# Substitutions in a minibinder against a Pseudomonas colicin immunity protein

The target is a colicin immunity protein from an unclassified Pseudomonas.

Target sequence: MKVIKLMPDYQCFPLWSLSPDSIGNVDPEELPISQELKADLISWALKYDDTLDEEYPPDSGFSSEEDEAGFNKEGEHLFERLKAELKGYVVVLK

Starting binder sequence: NKKELLERIDELKEALEELGINTDYIPMFNKFYFELKKKGVENITEKEQEFLKKEFKKHYGIVLQ

Backbone model:
Amino acid sequence: MKVIKLMPDYQCFPLWSLSPDSIGNVDPEELPISQELKADLISWALKYDDTLDEEYPPDSGFSSEEDEAGFNKEGEHLFERLKAELKGYVVVLK
Amino acid sequence: NKKELLERIDELKEALEELGINTDYIPMFNKFYFELKKKGVENITEKEQEFLKKEFKKHYGIVLQ
């Protein structure tokens, strides 16, 4: 069974395999999904990267609660799109 | 304490690598962790400790079964 987690982190892809034989960060290009979804996943990851304080990572964060809520809402839409396009996978958000 | 936190992180990273799990895909965490070790255990702040705990738990808190 193939398991993919949608989880943003700094300076990496927001997709993680939880399958026992291939745990790790997953490049969207490796998945059988549309180019539009691949691009949107990367764009979302870059928005998360914009919150990183490279000089002092513990100070990282969104500029406002509104920006954070928008980011999370966008993530929910990406999660539903992944479930719709990625047949044969279990897609999780946590 | 700070020393125990760093030792525990090192132990878990070693265990993950022995299982064949690639930790290279967390570049910001690895870079920052290395900087803190160079700085010295006695100089690591509480804010920095909480950041390490949050980032490590995010990636490894559910993985070792």
């Amino acid at each position: 069974m193939k398991v993919i987690k949608l989880m943003p982190d700094y300076q990496c892809f927001p997709l993680w395999s939880l399958s026992p034989d291939s745990i790790g960060n997953v490049d969207p290009e490796e998945l059988p999904i549309s180019q539009e979804l691949k691009a949107d996943l990367i764009s979302w990851a870059l928005k998360y990267d914009d919150t990183l304080d490279e000089e002092y990572p513990p100070d990282s964060g969104f500029s406002s609660e509104e920006d954070e809520a928008g980011f999370n809402k966008e993530g929910e839409h990406l999660f539903e799109r992944l479930k719709a396009e990625l047949k044969g996978y279990v897609v999780v958000l946590k | 304490n700070k020393k125990e936190l760093l030792e525990r992180i090192d132990e878990l990273k070693e265990a993950l690598e022995e299982l064949g799990i690639n930790t290279d895909y967390i570049p910001m965490f690895n870079k920052f962790y290395f900087e803190l070790k160079k700085k010295g255990v006695e100089n690591i702040t509480e804010k920095e400790q909480e950041f390490l705990k949050k980032e490590f738990k995010k990636h490894y808190g559910i993985v070792l079964q």

All structures and outcomes here are computed predictions, assessed at the binding interface, rather than measurements.

## Trial 1: phenylalanine 51 to asparagine

This variant is predicted to bind worse than the starting design, which remains the incumbent. Phe51, in the binder's third helix, rests against target Pro57 and Pro58, whereas with asparagine the model finds no reliable binding mode. A small polar amide probably cannot replace an aromatic face against proline rings.

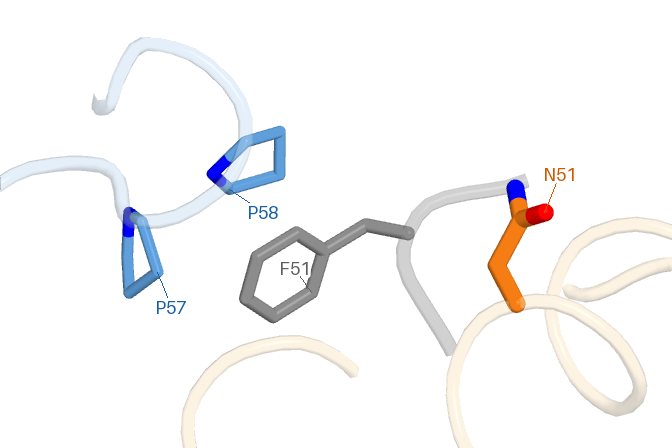
Phenylalanine 51 to asparagine, overlaid on the earlier pose, with the old side chain gray, the new one orange and target Pro57 and Pro58 blue. Only one of the repeated predictions is pictured each time, with dashes for its possible hydrogen bonds; the description keeps to bonds found in a majority of the models.

## Trial 2: tyrosine 25 to aspartate, methionine 28 to valine, lysine 58 to methionine

Predicted affinity rises, and all three substitutions are kept. In the binder's loop, Tyr25 only grazes target Trp16 and Asn25, while Asp25 settles against Asn25. In the second helix, Val28 retains methionine's contacts with target Tyr10 and Pro57 and adds Gln11 and Leu52.

In the third helix, Met58 lies against target Met7 and Asp9, giving up lysine's salt bridge to Asp9 and hydrogen bonds to Tyr48 and the Pro8 backbone. Better packing may outweigh these polar losses, but no single substitution can be credited.

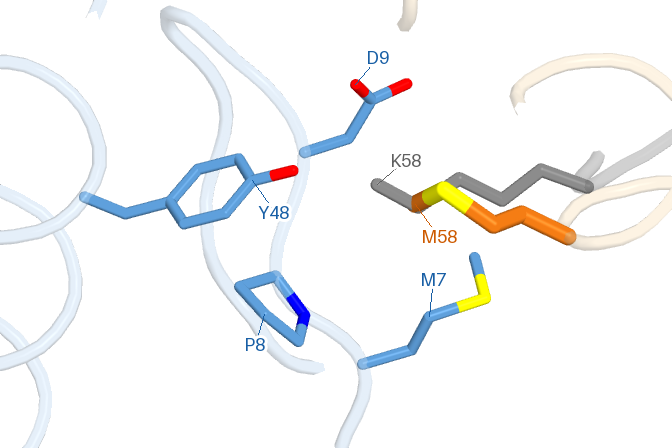
Lysine 58 to methionine, with target Met7, Pro8, Asp9 and Tyr48.

## Trial 3: asparagine 22 to proline

Proline is predicted to stabilize the complex and joins the incumbent. Binder Asn22 has no persistent partner, but Pro22 meets target Ile23. Nearby, binder Asp25 gains a hydrogen bond to the backbone of target Asn25, and binder Pro27 reaches target Cys12. Proline's restricted backbone may hold the loop in a suitable shape.

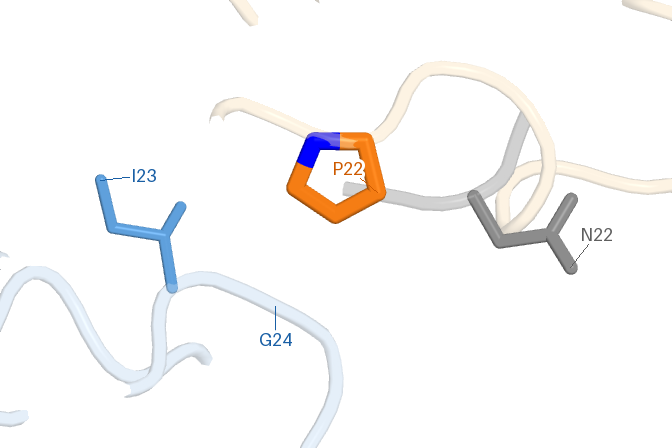
Asparagine 22 to proline, with target Ile23 and Gly24.

## Trial 4: proline 22 to alanine

Predicted binding is reduced, so Pro22 stays. Alanine does not sustain the contact with target Ile23, and binder Pro27 parts from target Cys12. This supports a role for the ring in both packing and shaping the loop.

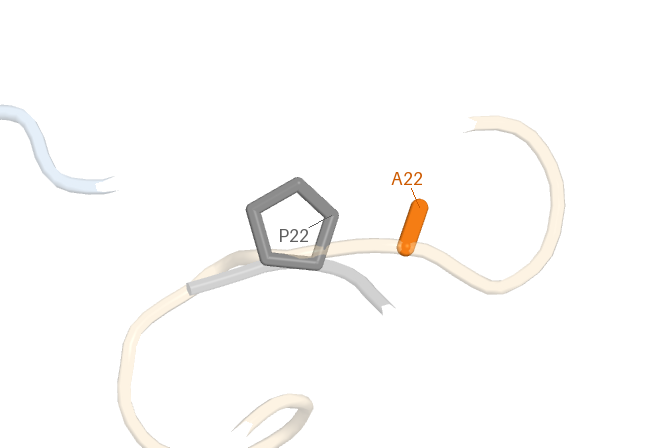
Proline 22 to alanine, with the old binder overlaid on the new pose and no target residue near enough to draw.

## Trial 5: valine 28 to methionine, lysine 47 to arginine, glutamate 55 to phenylalanine

By the model, this variant is far less likely to bind, and it is discarded. In the incumbent, Val28 contacts target Tyr10, Gln11, Leu52 and Pro57, Lys47 pairs with target Asp59, and Glu55 sits near target Asp9. The variant cannot be placed with confidence. Each replacement is larger, so crowding is plausible, but the cause is unresolved.

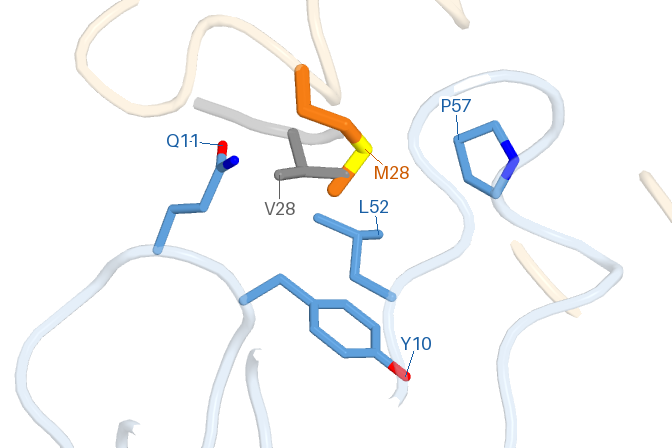
Valine 28 to methionine, with target Tyr10, Gln11, Leu52 and Pro57.

## Trial 6: lysine 47 to tyrosine

Predicted affinity falls sharply, and the incumbent stands. From the binder's third helix, Lys47 lies along target Pro58 and forms a salt bridge with Asp59. Tyrosine yields no dependable complex, perhaps because its bulky, neutral ring cannot supply that charge pairing.

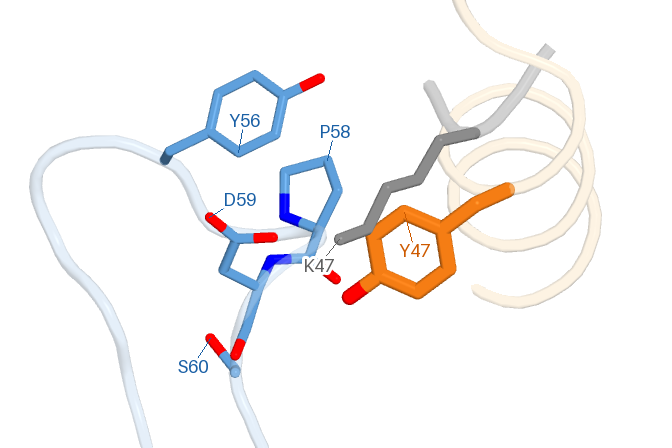
Lysine 47 to tyrosine, overlaid on the earlier pose, with target Tyr56, Pro58, Asp59 and Ser60.

## Trial 7: aspartate 25 to leucine

The leucine variant is predicted to bind much worse and is dropped. Binder Asp25 hydrogen-bonds to the backbone of target Asn25, whereas leucine merely brushes that residue and its surroundings. The site appears to favor a polar group, and leucine's side chain cannot hydrogen-bond.

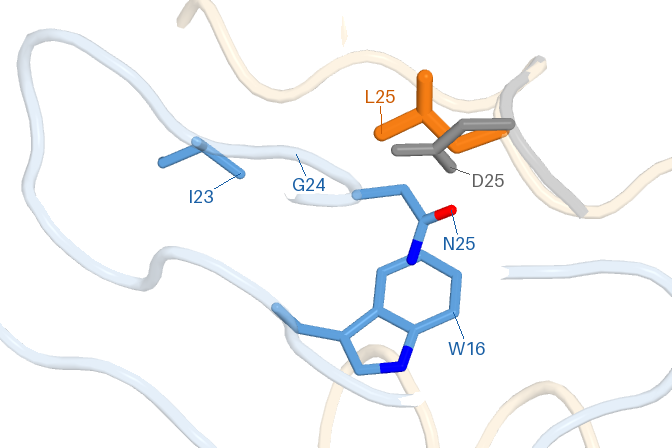
Aspartate 25 to leucine, with target Trp16, Ile23, Gly24 and Asn25.

## Trial 8: histidine 59 to methionine

This substitution is predicted to destabilize the complex greatly, so histidine is retained. His59, in the binder's third helix, touches target Met7, Asp9 and Trp16 and hydrogen-bonds to Asp9. Methionine keeps only Trp16, and new nonpolar contacts from binder Ile62 do not compensate. Histidine probably suits this mixed surface by combining a flat ring with polar nitrogens.

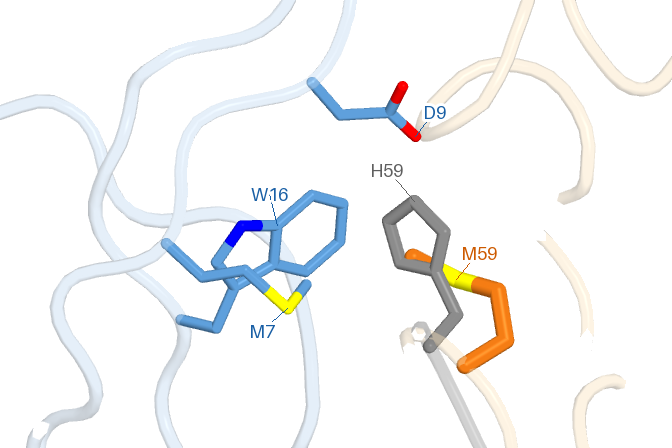
Histidine 59 to methionine, with target Met7, Asp9 and Trp16.

## Trial 9: isoleucine 26 to leucine, valine 28 to proline, glutamate 48 to aspartate

Predicted binding is strongly reduced, and the combination is rejected. Binder loop residue 26 loses its packing against target Trp16, and residue 28 loses target Pro57. Binder Asp48 keeps glutamate's contacts with target Tyr56. The binder's Pro22 and Asp25 also lose interactions, suggesting a displaced loop, though this trial cannot assign the cause.

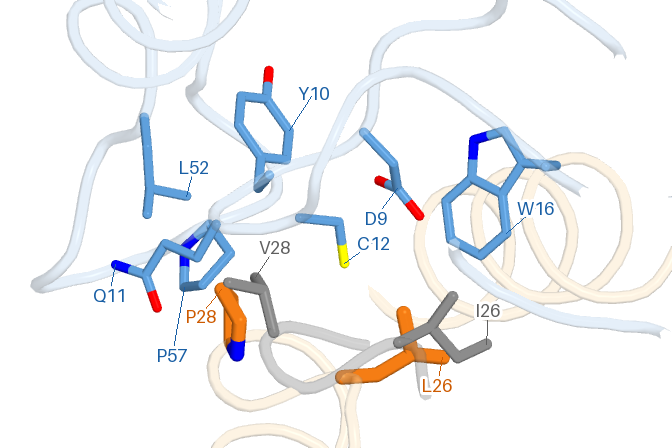
Valine 28 to proline and isoleucine 26 to leucine, with target residues including Tyr10, Gln11, Trp16 and Pro57.

## Trial 10: glutamate 48 to aspartate

With this substitution alone, the design is predicted to bind better and becomes the incumbent. Either acid, projecting from the third helix, touches and hydrogen-bonds to target Tyr56. The shorter one may leave room for binder Lys47, which now also contacts Tyr56. The loss in trial 9 therefore probably involves position 26, position 28 or both.

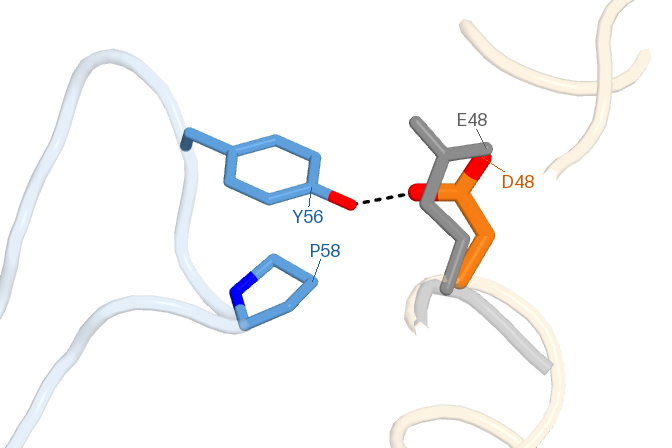
Glutamate 48 to aspartate, with target Tyr56 and Pro58.

## Trial 11: phenylalanine 51 to aspartate

Predicted affinity falls steeply, and Phe51 stays. Without the ring against target Pro57 and Pro58, no convincing arrangement emerges. A carboxylate would probably pay heavily for shedding water against this nonpolar patch.

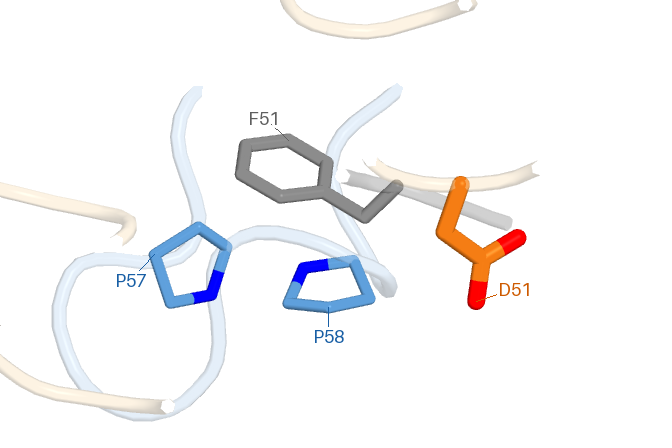
Phenylalanine 51 to aspartate, overlaid on the earlier pose, with target Pro57 and Pro58.

## Trial 12: methionine 58 to alanine

Alanine is predicted to destabilize the complex and is not kept. The binder's backbone hydrogen bond from this position to target Lys5 survives, but packing against target Met7 and Asp9 disappears. Methionine's reach thus appears to contribute in its own right.

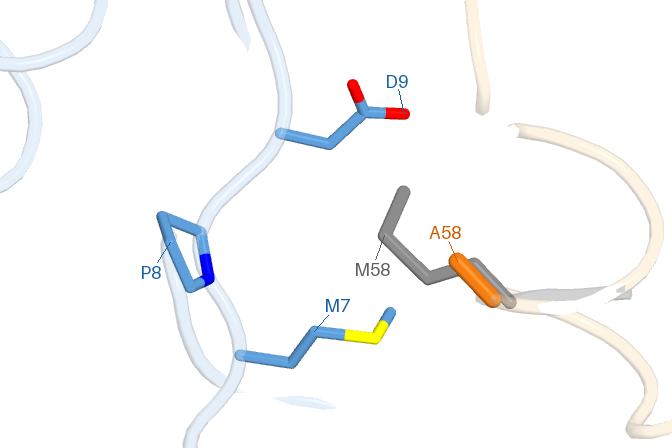
Methionine 58 to alanine, with target Met7, Pro8 and Asp9.

## Trial 13: glutamate 55 to lysine

Predicted binding is improved, making this variant the incumbent. Glu55, in the binder's third helix, holds a negative charge near target Asp9. Lysine instead lies against Asp9 and forms a salt bridge. Turning repulsion into attraction likely explains the gain, despite a lost contact between binder Pro27 and target Cys12.

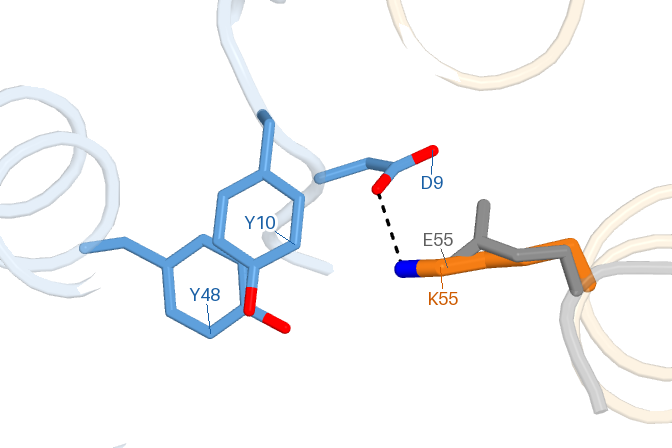
Glutamate 55 to lysine, with target Asp9, Tyr10 and Tyr48.

## Trial 14: lysine 55 to asparagine

The model makes this variant much less likely to bind, so Lys55 remains. Short, neutral asparagine scarcely reaches target Asp9 and loses the salt bridge. Simply avoiding a like charge here seems insufficient.

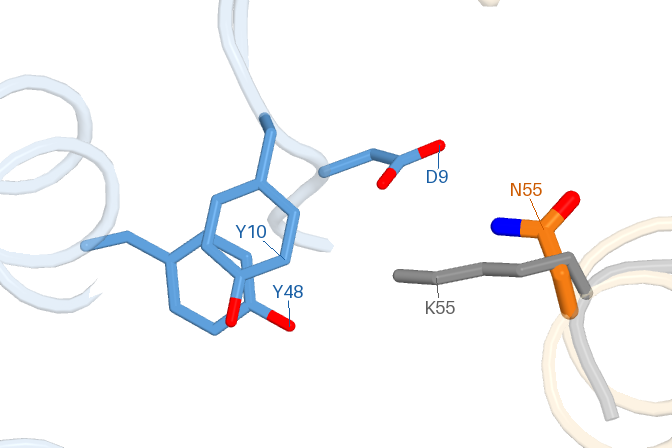
Lysine 55 to asparagine, with target Asp9, Tyr10 and Tyr48.

## Trial 15: proline 27 to phenylalanine, valine 28 to leucine, methionine 58 to isoleucine

Together these substitutions are predicted to destabilize the complex severely, and none is kept. The incumbent's Pro27 and Val28 fit around target Gln11, and its Met58 meets target Met7 and Asp9. The variant has no trustworthy placement, so contacts cannot show whether added bulk or altered branching is responsible.

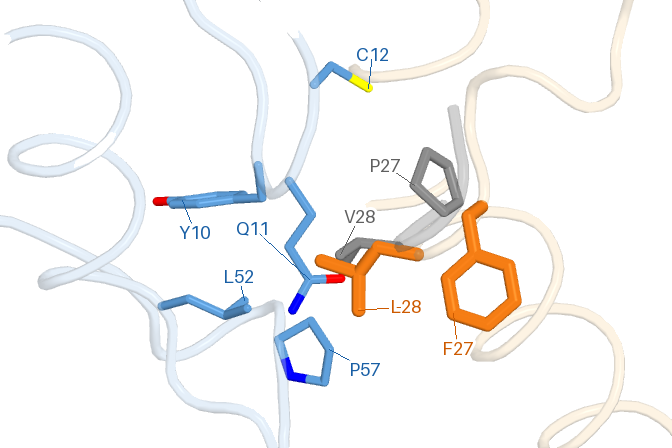
Valine 28 to leucine and proline 27 to phenylalanine, with target Tyr10, Gln11, Cys12, Leu52 and Pro57.

## Trial 16: aspartate 25 to serine, lysine 47 to asparagine, methionine 58 to glycine

Predicted affinity falls far below that of the incumbent, which is retained. Binder Ser25 loses the hydrogen bond to target Asn25, Asn47 loses the salt bridge to target Asp59, and Gly58 keeps only its backbone bond to target Lys5. Each shortened side chain gives up an interaction, but their shares in the outcome cannot be separated.

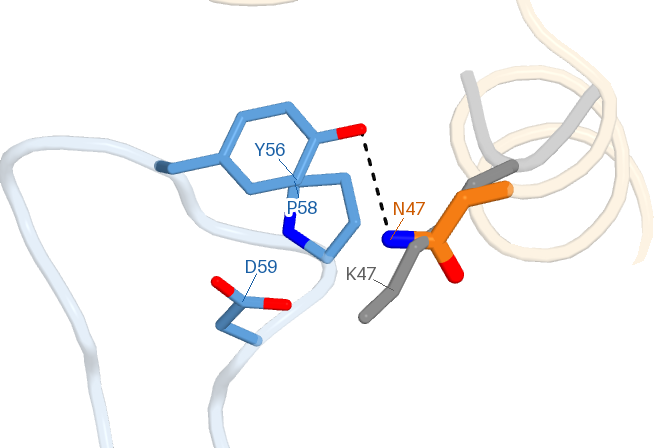
Lysine 47 to asparagine, with target Tyr56, Pro58 and Asp59.

## Trial 17: proline 27 to leucine

This design is predicted to bind far worse and is set aside. Pro27, at the start of the binder's second helix, rests on target Gln11, which leucine hardly contacts. Binder Ile26 also loses target Trp16. Although binder Lys55 gains target Tyr10 and Tyr48 as partners, a disturbed junction between loop and helix may cost more.

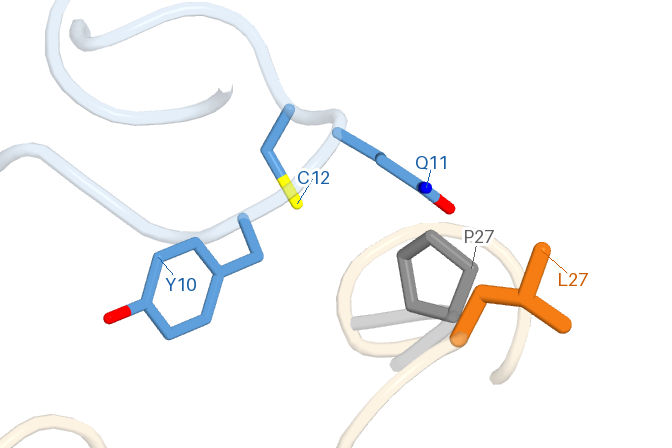
Proline 27 to leucine, with target Tyr10, Gln11 and Cys12.

## Trial 18: proline 27 to alanine

Predicted binding is greatly reduced, leaving Pro27 in place. Alanine loses target Gln11 and finds no lasting alternative. Since both larger and smaller side chains fare poorly, proline's ring shape and backbone constraint probably matter more than size.

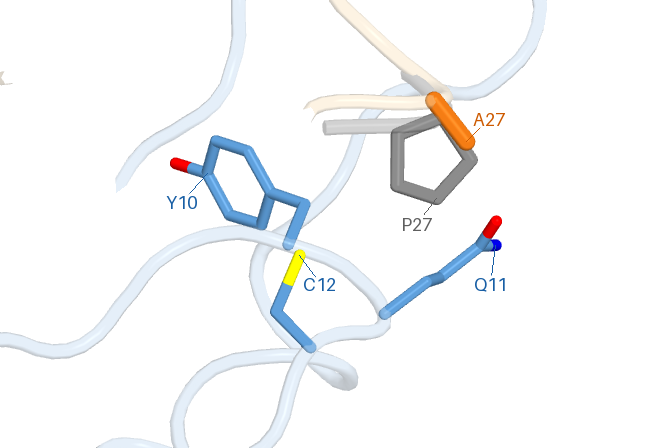
Proline 27 to alanine, with target Tyr10, Gln11 and Cys12.

## Trial 19: phenylalanine 51 to leucine

The leucine variant is far less likely to bind, by the model, and the incumbent holds. Phenylalanine's packing against target Pro57 and Pro58 gives way to an uncertain pose. Alongside asparagine and aspartate, this suggests that the patch needs a broad aromatic face and that hydrophobicity alone is insufficient.

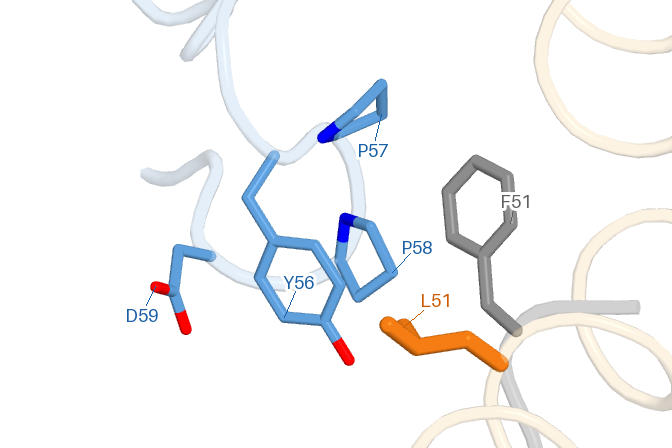
Phenylalanine 51 to leucine, overlaid on the earlier pose, with target Tyr56, Pro57, Pro58 and Asp59.

## The resulting design and the target's preferences

The best design is that of trial 13, predicted to bind far better than the start. It carries asparagine 22 to proline, tyrosine 25 to aspartate, methionine 28 to valine, glutamate 48 to aspartate, glutamate 55 to lysine and lysine 58 to methionine.

Final binder sequence: NKKELLERIDELKEALEELGIPTDDIPVFNKFYFELKKKGVENITEKDQEFLKKKFKMHYGIVLQ

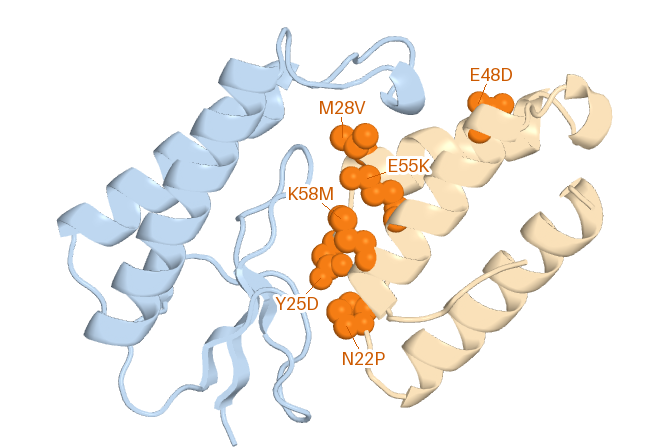
The final complex, with the target pale blue, the binder pale orange and side chains that differ from the start as orange spheres.

Along target Tyr56 to Asp59, the predictions favor a binder with aromatic Phe51 against the prolines, positive Lys47 beside the aspartate and short, hydrogen-bonding Asp48 at the tyrosine. Around target Met7, Asp9 and Trp16, they favor the binder's Lys55 for charge pairing, Met58 for reach and His59 for combined packing and hydrogen bonding.

In the binder's loop and second helix, they favor prolines at 22 and 27, against target Ile23 and Gln11, and aspartate at 25 for the backbone of target Asn25. Binder Ile26 and Val28 supply compact nonpolar packing, though neither is tested alone.

The predictions argue against removing the ring at binder position 51, replacing either proline, shortening Met58, giving up the positive charge at 47 or 55, or exchanging the hydrogen-bonding side chains at 25 and 59 for nonpolar ones.